The target is a glycosyltransferase from Ligilactobacillus salivarius, and the sequence shown may be one domain of the enzyme. The binder is an antibody Fv, with VH and VL each numbered sequentially from its first residue.

Target sequence: MLPGIGEKDKLLCIIGSLTEQKNYFFMLEVMENLPDNYHLLCLGEGPLKQEIMNKIQQKKLQKKVHLLGFRKDVARVLKTIDVLVIPSLWEGFGLIAVEAMASQTPVIVSDVPGLAEVVGEAGVKCSVNDVEKFVQAIKKVVSDSEYSHKLTKLSEKQASKYDIRKMTENYLRLYKHLLE

Starting binder: VH: DVQLQESGPSLVKPSQTLSLTCSVTGDSITRDNWSWIRKFPGNRLEYMGYVNPFGQAGYNPSLKSRISITRDTSKNQYYLDLNSVTTEDTATYYCANPNYGYWGQGTLVTVSA VL: DIVLTQSPATLSVTPGNSVSLSCRASQSIGSFLHWYQQKSHESPRLLIKFANRLESGIPSRFSGSGSGTDFTLSINSVETEDFGMYFCQQLRTLITTFGGGTKLEIK

Structure prediction before any mutation:
């Protein structure tokens, strides 16, 4: 657990390889526009790690953005966070969105093909690279408990379309593949 | 390296079912969507459909009742069945993931009496 | 259905000259458009991703531009190896569609 994170803090998460596709630099811009008690947990490895670390330092986001590397306990992490953000420029299927919905974790996603269909009405969809919309969506999800509860109820229904047992195996294969 | 290879008959008679296999190496077919695409004489490409990481398929509406895409994860293969073929189904068939630029070599299937 | 219209159908060019190939979508697809090259007896080869992103390993004489409904593939100083078919693909929808193609041939 990270030092200095307390009960008043809000936990956002992005999970995926550190590549241009997953749009980490955009998320840093979003974090600049969120209050200081908002934290971003970044779960992944990849070729852009050093560039992302440099940008975090340039933007003075060291206390808000945390690179945690590859993790096997994704399901536990999802149950701990307030919202998963998937700001990808594009996605094939979006397996992590299904896992988040099955964990009753709210998701905010880029409105891109595949990912948009997977989340349906259970996910909040924002235009790619729209900082203002992502900021507004994040604040609403973490501060409006009635809205967040509505999303997690829809998530149970949406996730029931998939065989969750295969989820961990598929996710680990994707994660390992993207790190290579 | 991800590699895709089509296999199956090169000649099918009208009214029969065209059945093709795609063998995938270098990655698991449970990771993403995997597709079938065909190119007709005259160079028109048609996206036929896909199978997703959970084995669910989506199809081009123009083929809806005739097409089936399935998979066998233990063999890392996925399959095309196209029912009730006619000479208009003569084409080069590709297994592919076109969003990543992955394509097999293609296999020409001729539908002829 | 999203229809992609490519023009011209055939483009004759002398090596060394530059060309532009057009793809028009029947409705806005944002930047969800790929460009492919296909030479005789070969599989399609991805050139440009998302309207303007050059694929790794593709020569820099290829470039893409446009968004919404109008897209252009440009080839600066055409080489003899560039002759063949060029297709656009929209990926705004899960059931993707392809344009009818432009044949690039030697003049």

The site combines loops and helices. The loops present target W90, G92 and F93, the pair V112 and P113, and Y162. The helices contribute L95, V98 and M167, along with charged residues such as E20, E117 and K161.

Every structure and every effect on binding described here is computed, and none is measured. Each design is compared with the parent sequence, the best found up to that point.

## Design 1: VH R31K + VL L94E

VH R31 rests against target L174 and H177, and VL L94 against target G114 and E117. Predicted engagement of the target wanes in this variant, so the parent sequence stays.

K31 only grazes target L95, and E94 places a negative charge beside target E117. Repulsion between the glutamates is a plausible cause, although the lost arginine packing may contribute.

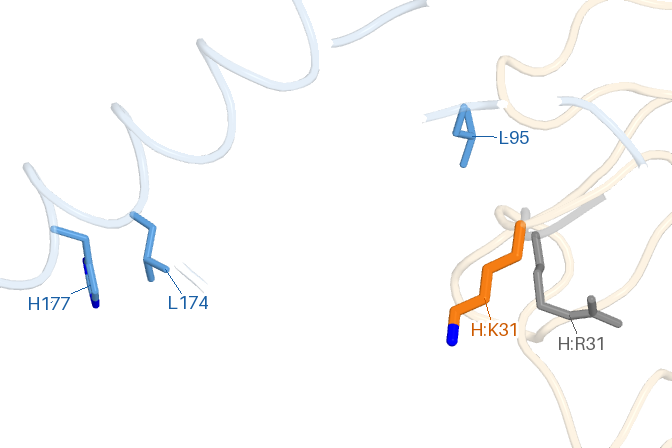
VH R31K near target L95, L174 and H177, with the old side chain gray, the new one orange and target residues blue. Each close-up shows one of several predicted models, with close polar atoms joined by dashes; a bond that most other predictions lack is treated as absent in the text.

## Design 2: VH S28Y + VH P53A

VH S28 brushes target R173, while VH P53 lies against target F93 and L95. The variant is likely a much poorer binder than the parent sequence and is set aside.

The model cannot place it with confidence, so there are no new contacts to interpret. Alanine may lack the rigidity and nonpolar surface of proline, or tyrosine may be too bulky at position 28.

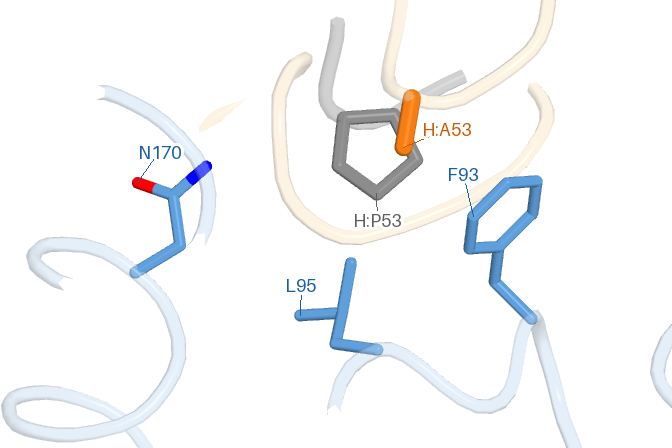
VH P53A with target F93, L95 and N170.

## Design 3: VH N99I + VL F32Y

VH N99 has no consistent contact with the target, and VL F32 covers target V112 and P113. The pair is predicted to stabilize the complex, and this design becomes the parent sequence.

I99 now packs against target W90, and Y32 keeps both contacts of the phenylalanine, although VH P53 no longer packs against target L95. Isoleucine offers a nonpolar partner for the tryptophan ring, while tyrosine preserves an aromatic face and adds a hydroxyl. Either could account for the gain.

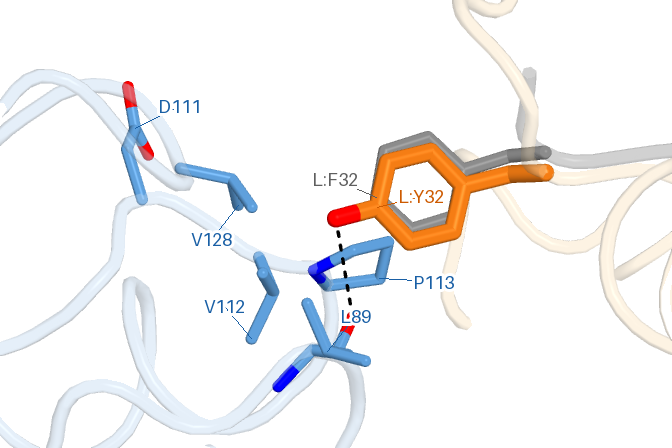
VL F32Y with target L89, D111, V112, P113 and V128.

## Design 4: VL Y32S + VL R92L

VL Y32 lies over target V112 and P113, and VL R92 makes slight contact with the same proline. For this binder, the substitutions are expected to hinder binding, and neither is kept.

S32 has no steady hold on the target, and L92 still only brushes P113. VH P53 regains target L95, evidently without compensating. Aromatic rings stack well against proline, so removing the tyrosine ring is the likelier cost.

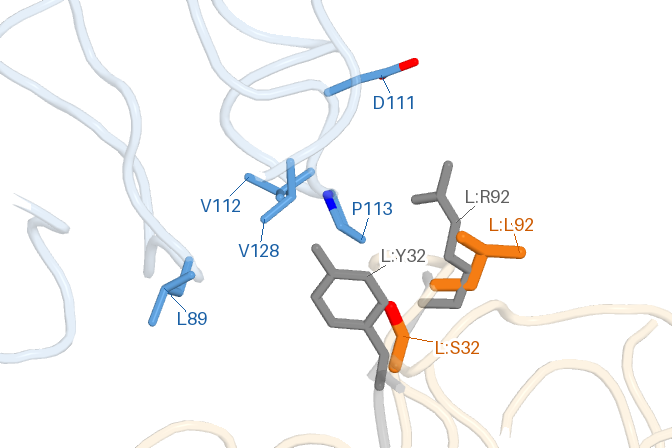
VL Y32S + VL R92L with target L89, D111, V112, P113 and V128.

## Design 5: VL Y32N + VL L91I

VL Y32 again starts against target V112 and P113, with VL L91 at the edge of P113. Following these substitutions, the modelled complex shows severely impaired binding, and the parent sequence stands.

N32 reaches P113 but loses V112, I91 remains marginal, and VH P53 recovers target L95. A small polar residue again seems a poor replacement for the ring. The contacts do not explain why this design falls further than the serine variant.

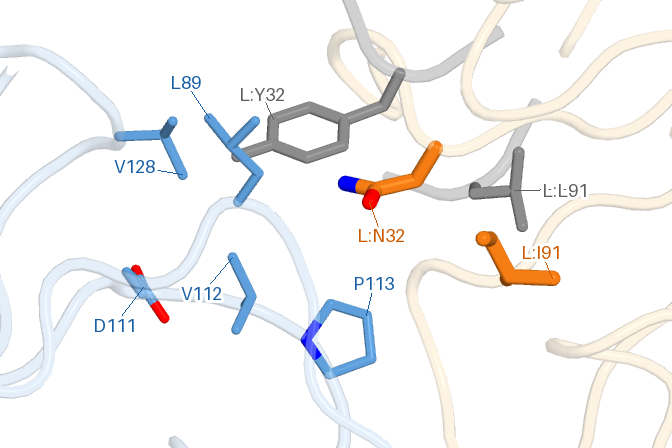
VL Y32N + VL L91I with target L89, D111, V112, P113 and V128.

## Design 6: VH P98N + VL G30D

Neither VH P98 nor VL G30 is in steady contact with the target. Computed engagement intensifies, and both substitutions join VH N99I + VL F32Y in the parent sequence.

Neither new residue makes a steady contact either. Elsewhere, VH P53 regains target L95, and VL R53 settles against target W90 as VH I99 leaves it. Replacing proline or glycine alters backbone freedom, so the effect may come through loop shape, but the contacts do not establish a cause.

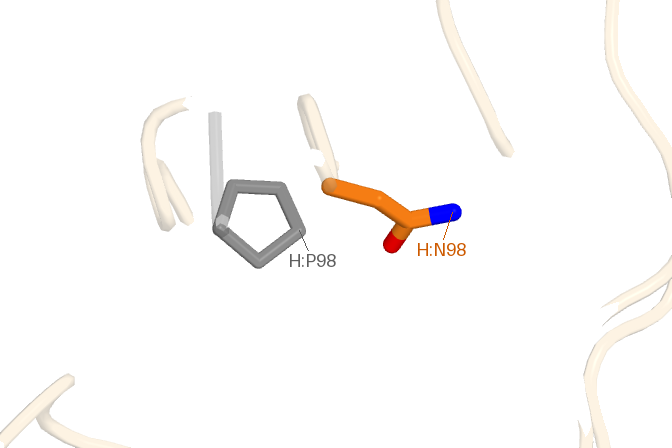
VH P98N, with no target residue close enough to be drawn.

## Design 7: VH T30G + VH F54I

VH T30 now only skims target L95, N170 and R173. VH F54 sits among target F93, L95, V98, Y162, D163 and M167. This variant is likely a poorer binder than the parent sequence and is dropped.

G30 still skims L95 and N170, but I54 retains only Y162 and M167. The hydrogen bond from VH Q56 to the backbone of target K161 also disappears. A shorter, branched side chain probably cannot span this largely hydrophobic pocket as a flat ring does.

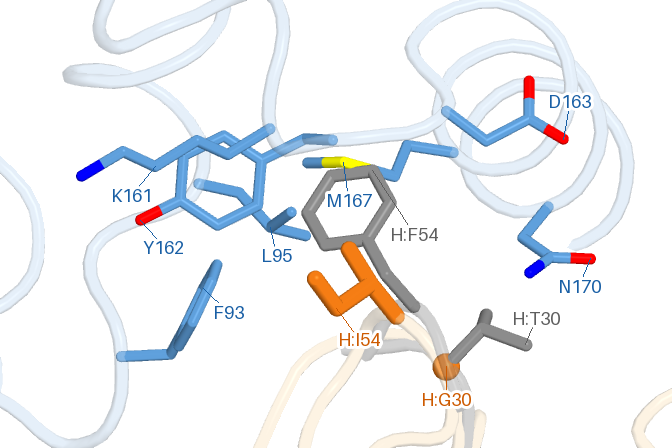
VH F54I + VH T30G with target F93, L95, K161, Y162, D163, M167 and N170.

## Design 8: VH T30P + VH Q56E

VH T30 lightly touches target L95, N170 and R173, while VH Q56 hydrogen-bonds to the backbone of target K161 and leans on Y162. The predicted outcome is a less stable complex, so the parent sequence is retained.

P30 remains peripheral, and E56 makes only glancing contact with K161 and Y162. VL L94 gains packing against target E117, while VL R92 loses it against target P113. Glutamate lacks the amide hydrogen-bond donor of glutamine, which may explain the lost bond, and it forms no salt bridge with the lysine in exchange.

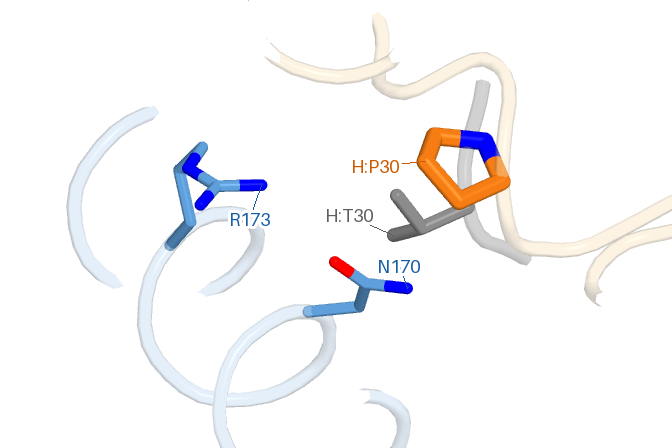
VH T30P with target N170 and R173.

## Design 9: VH T30F + VH P53V

VH T30 sits at the fringe of target L95, N170 and R173, and VH P53 packs against target F93 and L95. For this binder, the pair is predicted to hinder binding and is not carried forward.

F30 packs against target N170 and L174, V53 adds target M167 to the contacts of proline, and VL L94 packs against target E117. These additions do not explain the decline. One possibility is that proline holds CDR-H2 in a useful shape that valine does not.

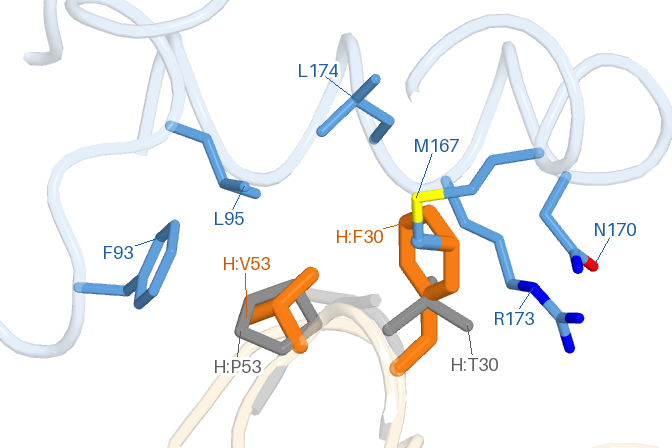
VH T30F + VH P53V with target F93, L95, M167, N170, R173 and L174.

## Design 10: VH R31S + VH F54Y

VH R31 by now only grazes target L95 and L174, while VH F54 occupies its pocket. Following the substitutions, the complex shows roughly unchanged predicted binding, and the parent sequence remains in place.

S31 brushes L95. Y54 keeps target F93, L95, V98 and Y162 but gives up D163 and M167. Unless opposing effects cancel, the pocket appears to accept either ring, and the arginine contributes little in this background.

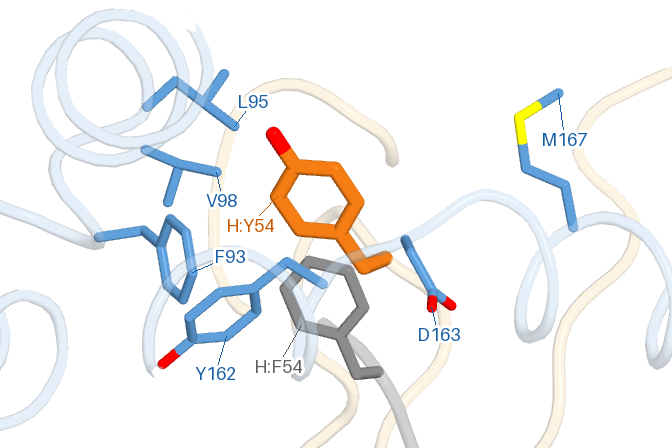
VH F54Y with target F93, L95, V98, Y162, D163 and M167.

## Design 11: VH P53N + VL R53K

VH P53 contacts target F93 and L95. VL R53 forms a salt bridge with target E20 and lies against target W90. Modelled engagement wanes sharply, and the design is discarded.

No reliable binding arrangement emerges. Asparagine would bring a polar group to a nonpolar patch, while lysine keeps the charge of arginine but lacks the flat guanidinium group that suits a tryptophan face. Either change could be responsible.

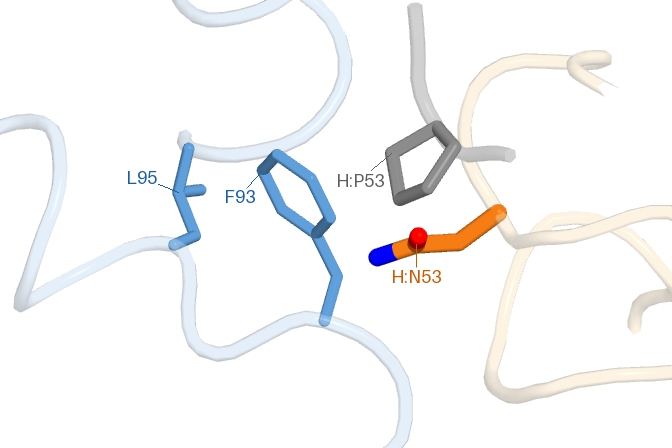
VH P53N with target F93 and L95.

## Design 12: VH F54L + VL L94D

VH F54 fills the pocket between target F93 and Y162, and VL L94 lightly touches target G114 and E117. The variant is likely a far poorer binder than the parent sequence, which is kept.

L54 packs only against Y162, and D94 has no steady contact. VH Q56 loses its bond to target K161, although VH I99 gains target G92. An underfilled pocket is a likely cause, and an acidic residue near E117 may add to the cost.

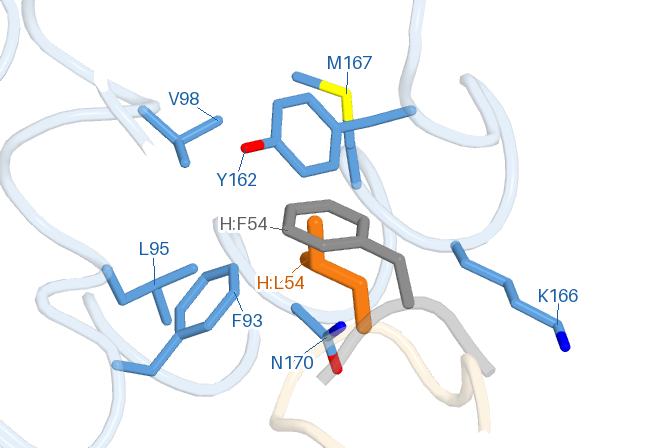
VH F54L with target F93, L95, V98, Y162, K166, M167 and N170.

## Design 13: VH Y100W + VL F50A

VH Y100 just reaches target Q21, and VL F50 packs against target W90. The pair is predicted to destabilize the complex greatly and is not adopted.

W100 packs against both Q21 and W90, and VL L94 against target E117, but A50 has no steady contact. The new tryptophan apparently cannot replace the lost phenylalanine as a partner for W90, or its bulk carries a penalty of its own.

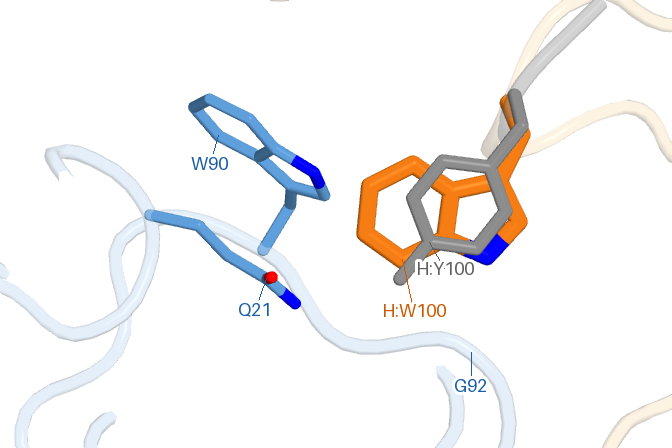
VH Y100W with target Q21, W90 and G92.

## Design 14: VH D32G + VH F54L

VH D32 rests against target G92, and VH F54 makes its broad pocket contact. For this binder, the substitutions are expected to hinder binding severely, leaving the parent sequence as it is.

G32 loses steady contact with the target. L54 keeps target F93, L95 and M167 but loses V98, Y162 and D163, and a new salt bridge from VL R92 to target D111 does not make up the difference. Leucine covers a different part of the pocket than in design 12, suggesting that it cannot reach both sides at once. Glycine may also loosen CDR-H1.

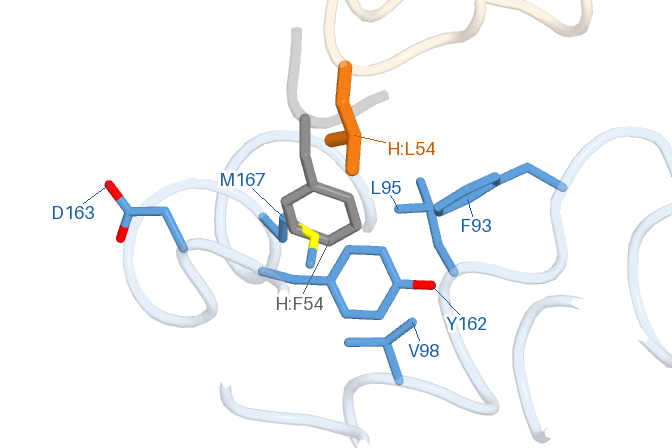
VH F54L with target F93, L95, V98, Y162, D163 and M167.

## What the target asks of a binder

The best overall is design 6, carrying VH P98N + VH N99I + VL G30D + VL F32Y. It is predicted to bind far better than the starting Fv, with moderate confidence in the modelled interface.

Final binder: VH: DVQLQESGPSLVKPSQTLSLTCSVTGDSITRDNWSWIRKFPGNRLEYMGYVNPFGQAGYNPSLKSRISITRDTSKNQYYLDLNSVTTEDTATYYCANNIYGYWGQGTLVTVSA VL: DIVLTQSPATLSVTPGNSVSLSCRASQSIDSYLHWYQQKSHESPRLLIKFANRLESGIPSRFSGSGSGTDFTLSINSVETEDFGMYFCQQLRTLITTFGGGTKLEIK

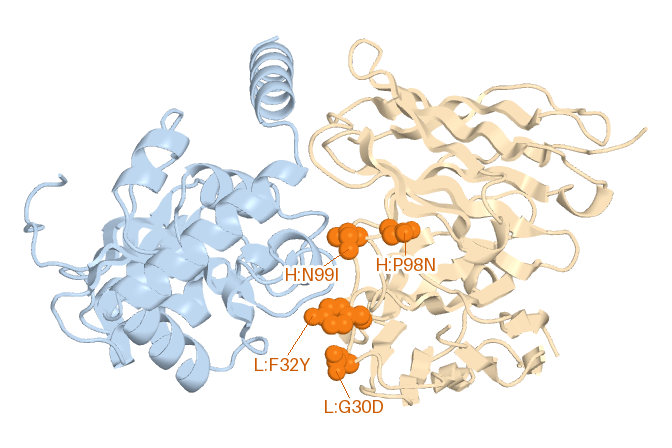
The final complex, with the target pale blue, the binder pale orange and side chains that differ from the start as orange spheres.

Because the substitutions come in pairs, preferences at single positions are inferences. The predictions favor an aromatic ring at VH 54, phenylalanine or tyrosine, in the pocket lined by target F93, L95, V98 and Y162. Beside it they favor proline at VH 53 and glutamine at VH 56, which bonds to the backbone of target K161. VH N52 and VH D32 add packing against target F93 and G92, respectively.

In VL, the predictions favor tyrosine at 32 over target V112 and P113, phenylalanine at 50 against target W90, and arginine at 53 engaging both W90 and E20. They also favor keeping VH N98, VH I99 and VL D30, although these supply no direct packing in the final model.

The changes to avoid, by the same predictions, are aliphatic residues at VH 54, small side chains in place of the rings at VL 32 and VL 50, replacement of VH P53, and acidic residues at VL 94 near target E117. Extra contacts elsewhere do not restore predicted binding in the designs that make these changes.